A flat patch of β-strands rich in valine and alanine poses a chemical problem: how can a binder grip small, greasy side chains while satisfying the polar backbone along the sheet's edge? Here the patch belongs to a CMP/dCMP-type deaminase domain-containing protein from the Terrabacteria group, and the binder is a nanobody. All structures and outcomes come from computational predictions of the interface, not from measurements.

Target: MCGTVGAAIETATGDVFVGVCVDTASSLGFCAEHSAAAAMLTAGQSEIVRMVAVDRHGAVLAPCGRCREFIIQLDEANVDTLVMTDLDSSIALRELLPFR

Starting nanobody: QVQLVESGGGSVQAGGSLRLSCAASGNTDSIFLMGWFRQGPGKEREGVASIIVAAGLPYYTDSVKGRFTISQDNAKNTIYLQMNSLKPEDTAMYFCAGLGAGGGSWSSAKDYNYWGRGTQVTVSS

In silico complex, binder last:
Amino acid sequence: MCGTVGAAIETATGDVFVGVCVDTASSLGFCAEHSAAAAMLTAGQSEIVRMVAVDRHGAVLAPCGRCREFIIQLDEANVDTLVMTDLDSSIALRELLPFR
Amino acid sequence: QVQLVESGGGSVQAGGSLRLSCAASGNTDSIFLMGWFRQGPGKEREGVASIIVAAGLPYYTDSVKGRFTISQDNAKNTIYLQMNSLKPEDTAMYFCAGLGAGGGSWSSAKDYNYWGRGTQVTVSS
């Protein structure tokens, strides 16, 4: 059962896609960020300017390493995606990668 | 198993204000996003505003930005739509909607799982 709730992705065109966490099997959960990105990709878009994920209590969650890699691989511009770290703050996705 | 009940609709002259409420009941802990759609005569249902529940993060369609404000009462499972500077083109049936499964666009009606019956808003010139 999925405890993490949802994510929202804003694209370069100003569209906002959302998705909820998907539980499939033990240790094979599907993050809410993937669900939102899948909706975006199905609509033919790939460039993300801002994203957020939240838990069931409304706390902002940083994306896991798998989600960071996934988002980056969708479009070269996504190194600049602003990832919310709380409701008032964000950081570029490139800053969450181990580039040193 | 989720019910959404709107209230606050009515008639007002252009330039006036109205406040809509939507109370959610039932298995509400599965709802990620709640919002408002509207449908005018002869038009398709369109997204107006939505909010990520508990987090309070809102989204608006361009035609209402600066005039409408969506908000929530965390304790009551209720969202509000404050509508200021109302125009005749805002006349529509307003529906509360909730998204708790799947995904899609915040403004696409087909992606929402739960719906209220709607409340009429009429703005006369």

Numbering is sequential along each chain. Each round edits the best design so far and is compared with it.

Q: The binder's Trp106, in CDR3, packs on target Val16 and shares a backbone hydrogen bond with it. Is Trp106Ile predicted to bind more strongly?

A: Yes, more strongly, and the edit is kept. Isoleucine preserves both contacts and adds target Val18. Its compact, branched shape probably nests between the valines better than a broad ring.

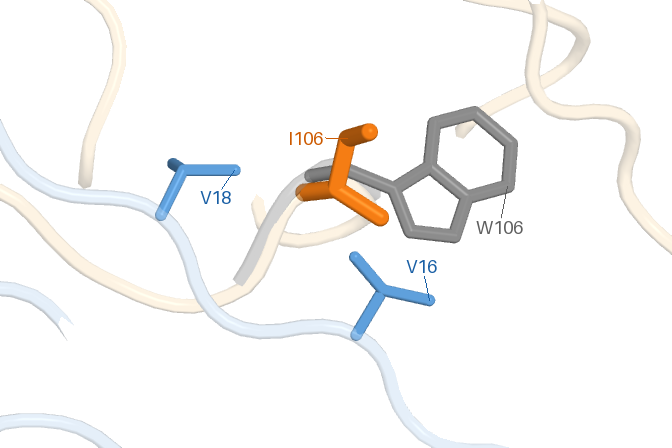
Trp106Ile beside target Val16 and Val18, with the old side chain gray, the new one orange and target residues blue. These views use one predicted model apiece and draw its polar contacts as dashes; the description keeps to bonds found in a majority of the models.

Q: Should we expect a boost in binding from Ser105His, where the serine rests on target Phe17?

A: Yes, a boost is predicted, and it carries forward. Histidine still touches Phe17, and also packs and hydrogen-bonds with target Asp15. A polar ring seems to suit this acidic and aromatic pair.

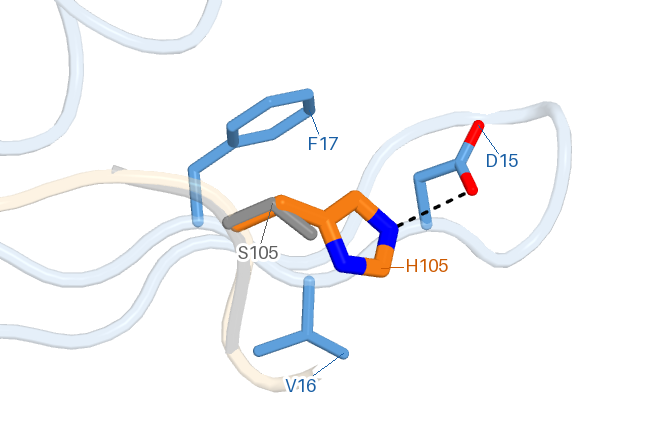
Ser105His with target Asp15, Val16 and Phe17.

Q: The binder's Gly102 makes a backbone hydrogen bond to target Val20. Should we expect Gly102Asp to leave binding intact, or change it?

A: Change it, much for the worse, so glycine stays. The bond survives, so contacts alone do not explain the loss. The loop may need glycine's flexibility, or the charge may sit poorly beside valine.

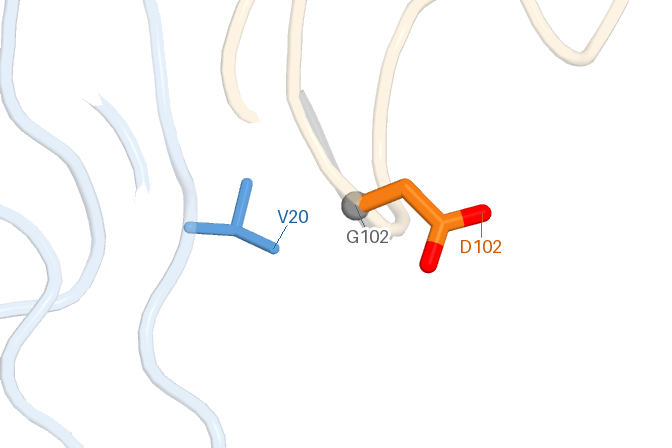
Gly102Asp beside target Val20.

Q: In CDR1, Phe32 covers target Gly6, Ala7, Val18, Val20 and Val54. Is Phe32Asp predicted to be a stronger binder?

A: No, far weaker, and it is dropped. Aspartate touches only target Val5 and Val20, and contacts shift elsewhere too. A short, charged group is probably a poor cover for this nonpolar surface.

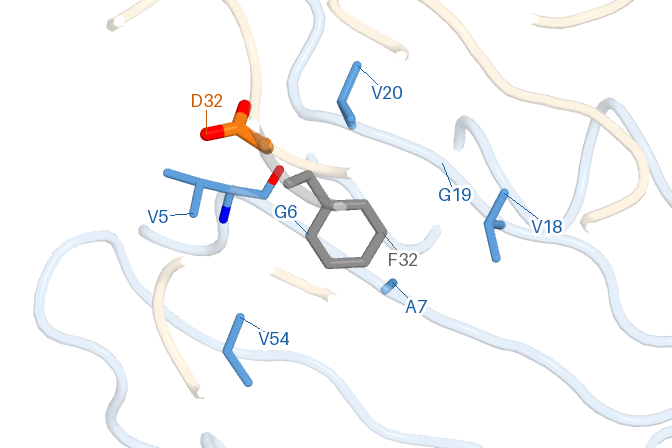
Phe32Asp with target Val5, Gly6, Ala7, Val18, Val20 and Val54.

Q: The binder's Gly100 only grazes target Val20. Should we expect Gly100Asn to boost binding?

A: No, expect essentially no change; the edit is not kept. Asparagine is just as loosely engaged, suggesting that this position lies at the fringe.

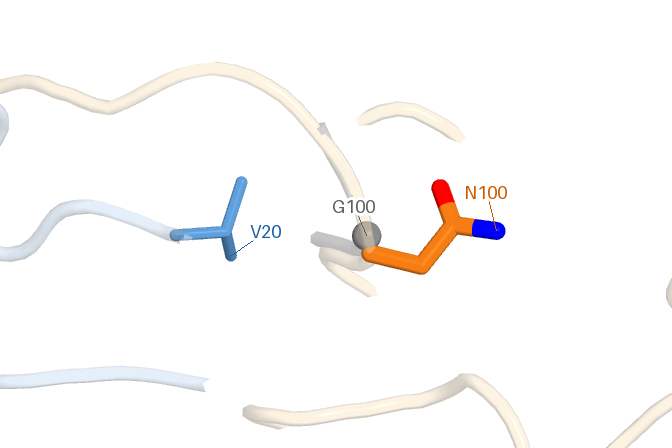
Gly100Asn near target Val20.

Q: Phe32Leu swaps the ring lying across the target's strands for another hydrophobic group. Should we expect binding to hold, or change?

A: It is predicted to weaken, so phenylalanine stays. Leucine keeps target Gly6 and Val20 but loses Ala7, Val18 and Val54. Greasiness apparently helps, but the ring's breadth matters too.

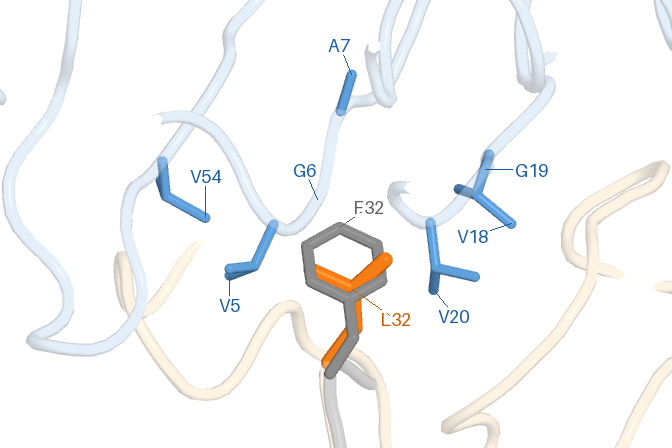
Phe32Leu with target Gly6, Ala7, Val18, Val20 and Val54.

Q: Is Gly100Ala, which adds a methyl group where the binder brushes target Val20, predicted to bind more strongly?

A: No, about equally, and glycine remains. Like asparagine, alanine hardly meets Val20, so it probably has little to gain or disturb.

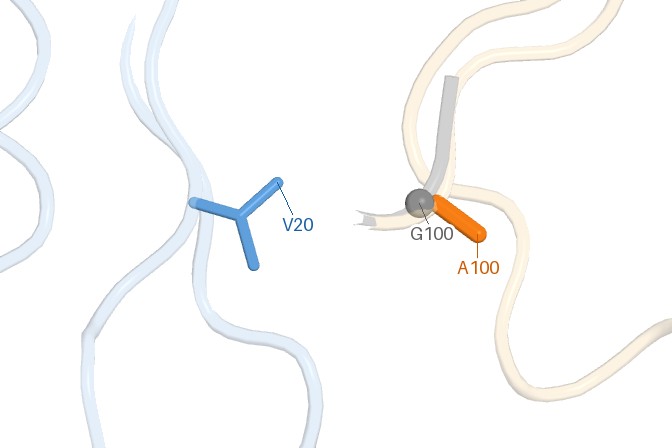
Gly100Ala near target Val20.

Q: The binder's Ile106 packs on target Val16 and Val18. Should we expect a boost from Ile106Ala?

A: No, expect a steep decline; isoleucine stays. Alanine keeps the packing and backbone bond with Val16 but loses Val18, while binder Tyr59 picks up target Ala8. Tryptophan also missed Val18, so bridging the valines looks important.

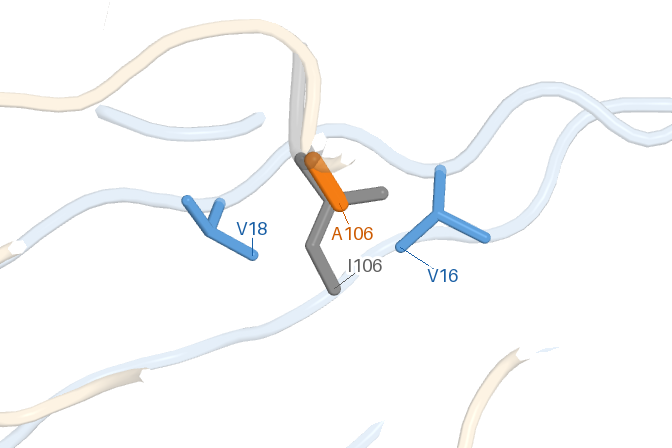
Ile106Ala beside target Val16 and Val18.

Q: Binder Gly100 skims target Val20, Gly102 bonds to its backbone, and Gly103 skims target Val18 and Gly19. Should Gly100Ala, Gly102Val and Gly103Thr together leave predicted binding intact, or change it?

A: Change it, greatly for the worse, and the set is dropped. Val102 adds packing on Val20, and Thr103 hydrogen-bonds to the backbones of target Val18 and Ser35. But Ala100 loses touch, binder Phe32 loses target Val54, and Ile106 loses Val18. Gly100Ala was harmless alone, so the branched residues may distort the loop, though neither can be singled out.

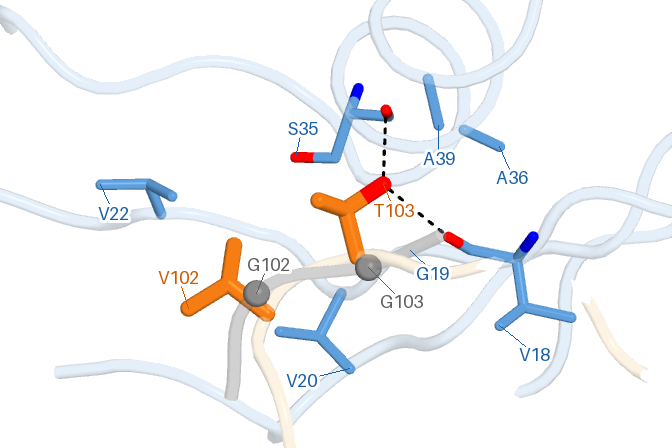
Gly102Val and Gly103Thr with target Val18, Gly19, Val20 and Ser35.

Q: The binder's Gly104 forms a backbone hydrogen bond with target Val18. Is Gly104Phe predicted to be a stronger binder?

A: No, far weaker, so it is discarded. The bond persists and the ring adds packing on Val18, leaving the loss unexplained by contacts. Crowding or backbone strain is plausible.

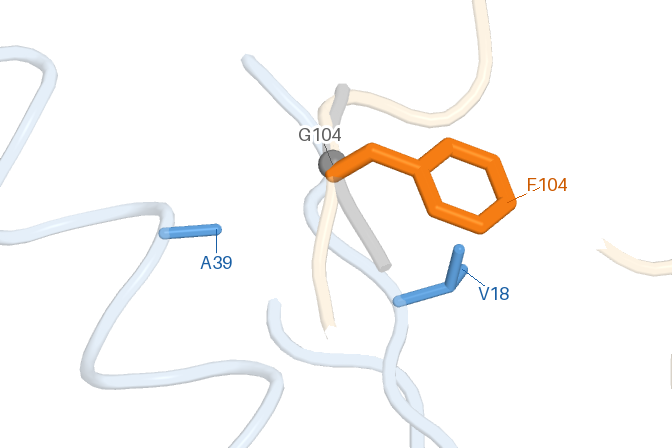
Gly104Phe with target Val18 and Ala39.

Q: Binder Phe32 covers the strands, Ile52 lightly touches target Ala8, Val52 and Val54, and Leu57 packs on target Val52, Met84 and Leu87. Should we expect Phe32Leu, Ile52Arg and Leu57Glu together to boost binding?

A: No, expect a large decline; none is kept. The complex cannot be modelled reliably, so new contacts are unknown. Phe32Leu already hurt alone, and charges facing nonpolar residues may compound the damage.

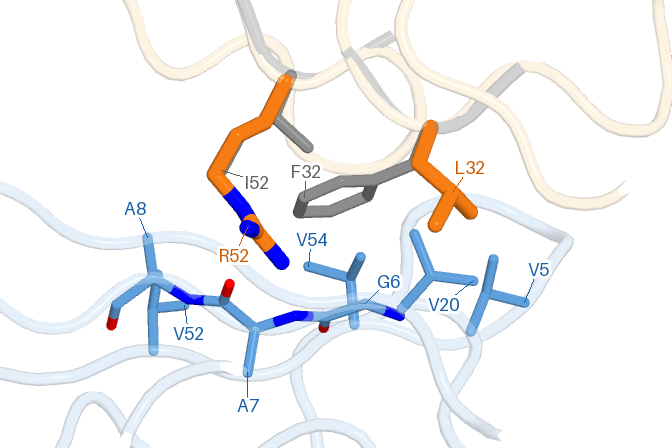
Phe32Leu and Ile52Arg, laid onto the earlier design's pose, with target Gly6, Ala7, Ala8, Val20, Val52 and Val54.

Q: Binder Ala54 brushes target His57 and Gly58, Ala55 packs on Gly58, and Leu99 grazes target Val18 and Val20. Should we expect Ala54Lys, Ala55Phe and Leu99Phe together to leave binding intact, or change it?

A: Change it, for the better, and all carry forward. Lys54 packs on His57 and hydrogen-bonds to the backbone of target Arg56. Phe55 spreads over target Val52, Val54, Gly58, Val60, Met84, Asp86 and Leu87, while binder Leu57 gives up Val52. Phe99 lies on target Val18, Gly19 and Val20. Fuller hydrophobic coverage is a likely reason, but no single edit can take the credit.

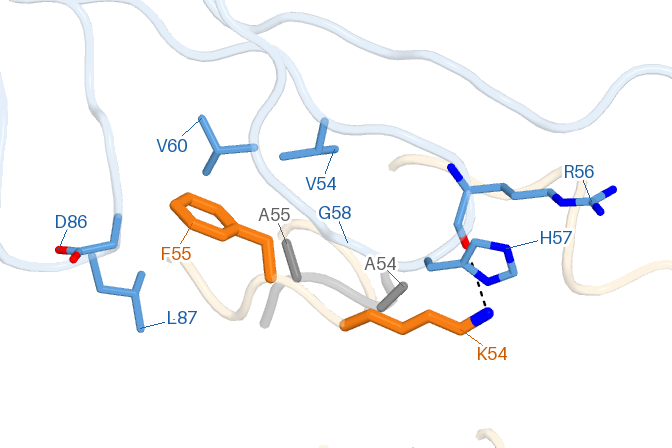
Ala55Phe and Ala54Lys with target Val54, Arg56, His57, Gly58, Val60, Asp86 and Leu87.

Q: Binder Phe32 now rests on target Gly6, Ala7, Val18 and Val54. In this setting, is Phe32Leu predicted to bind more strongly?

A: No, far more weakly, and it is dropped. No trustworthy arrangement of the complex emerges. The added rings apparently cannot make up for losing this one.

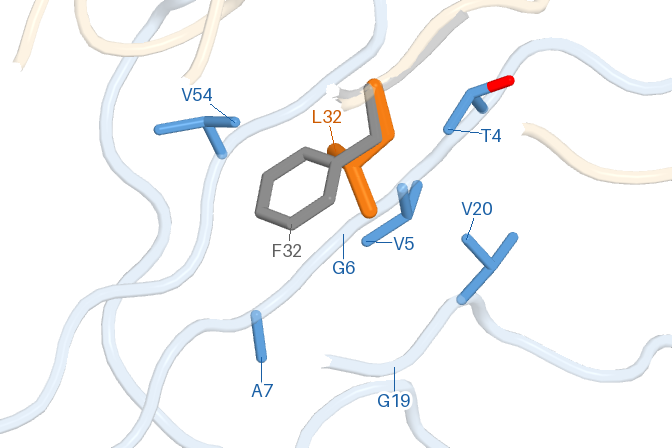
Phe32Leu, laid onto the earlier design's pose, with target Gly6, Ala7, Val20 and Val54.

Q: The binder's Leu33 packs on target Val18. Should we expect Leu33Phe to boost binding?

A: No, expect little change, so leucine stays. Phe33 adds target Ala7, and binder Ile52 gains target Val54. However, Phe32 trades target Ala7, Val18 and Val54 for Val5 and Arg56. The neighboring rings seem to compete for one surface.

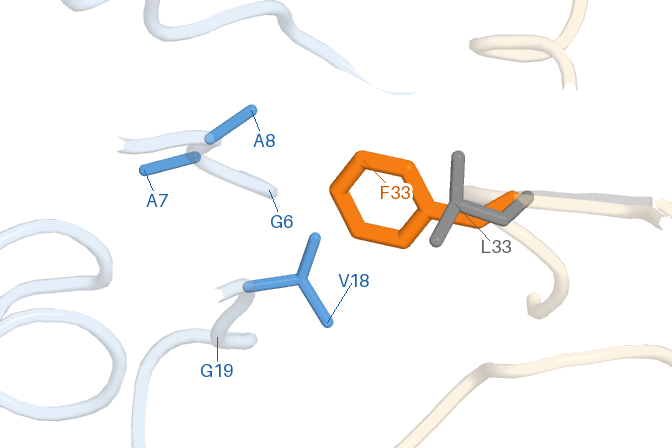
Leu33Phe with target Ala7 and Val18.

Q: Binder Ser30 has no lasting target contact, while Phe32 and Phe99 cover the strands around target Val18. Should we expect Ser30Asp, Phe32Ser and Phe99Pro together to leave binding intact, or change it?

A: Change it, much for the worse; the set is discarded. Asp30 merely grazes target Val5 and Arg56, Ser32 packs only on Val5, and Pro99 has no stable contact. Losing both rings probably uncovers the hydrophobic patch, though the effects cannot be separated.

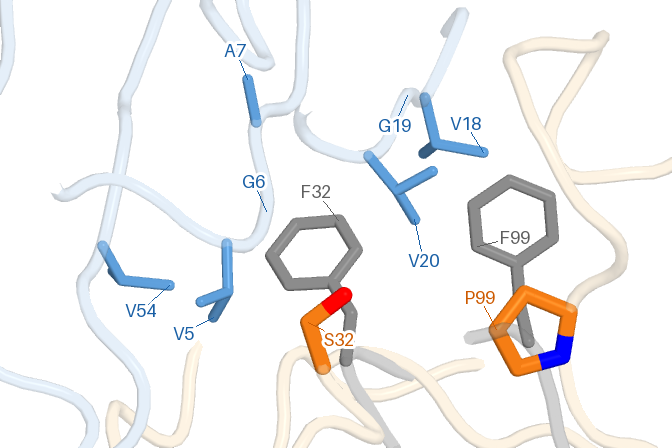
Phe32Ser and Phe99Pro with target Val5, Gly6, Ala7, Val18, Gly19, Val20 and Val54.

Q: Binder Asp29, salt-bridged to target Arg56 at the start, now only brushes Arg56 and Gly3. Is Asp29His predicted to be a stronger binder?

A: No, about equivalent, and aspartate stays. Histidine makes no persistent contact, suggesting that this position now contributes little.

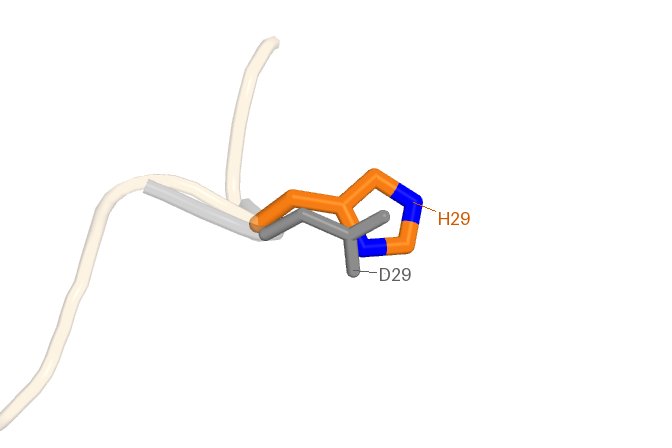
Asp29His, with no target residue close enough to be drawn.

The best design overall carries Trp106Ile, Ser105His, Ala54Lys, Ala55Phe and Leu99Phe. Its interface is modelled with confidence, and it is predicted to bind far better than the starting nanobody.

Final nanobody: QVQLVESGGGSVQAGGSLRLSCAASGNTDSIFLMGWFRQGPGKEREGVASIIVKFGLPYYTDSVKGRFTISQDNAKNTIYLQMNSLKPEDTAMYFCAGFGAGGGHISSAKDYNYWGRGTQVTVSS

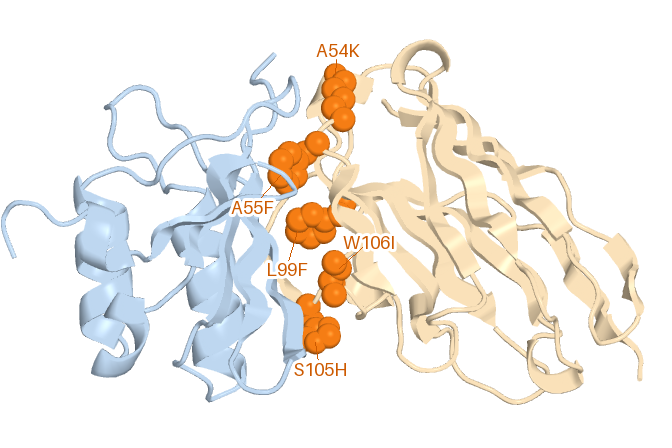
The final complex, with the target pale blue, the binder pale orange and side chains that differ from the start as orange spheres.

For this target, the predictions favor backbone pairing along a strand, flanked by well-fitted hydrophobic side chains. Binder positions 102, 104 and 106 hydrogen-bond to target Val20, Val18 and Val16. Glycine is favored at 102 and 104, isoleucine at 106 to bridge the valines, and histidine at 105 to meet target Asp15 and Phe17.

Binder position 32 wants phenylalanine's broad ring, with Leu33, Leu57 and Tyr59 supplying further packing. Lys54, Phe55 and Phe99 are favored as a group, engaging the target's Arg56 loop and the nonpolar surface nearby. Binder positions 29 and 100 tolerate the edits tried, without benefit.

The predictions argue against shrinking binder residues 32 or 106, placing charges on the greasy patch, and loading side chains onto the glycines from 102 to 104, even when doing so adds contacts.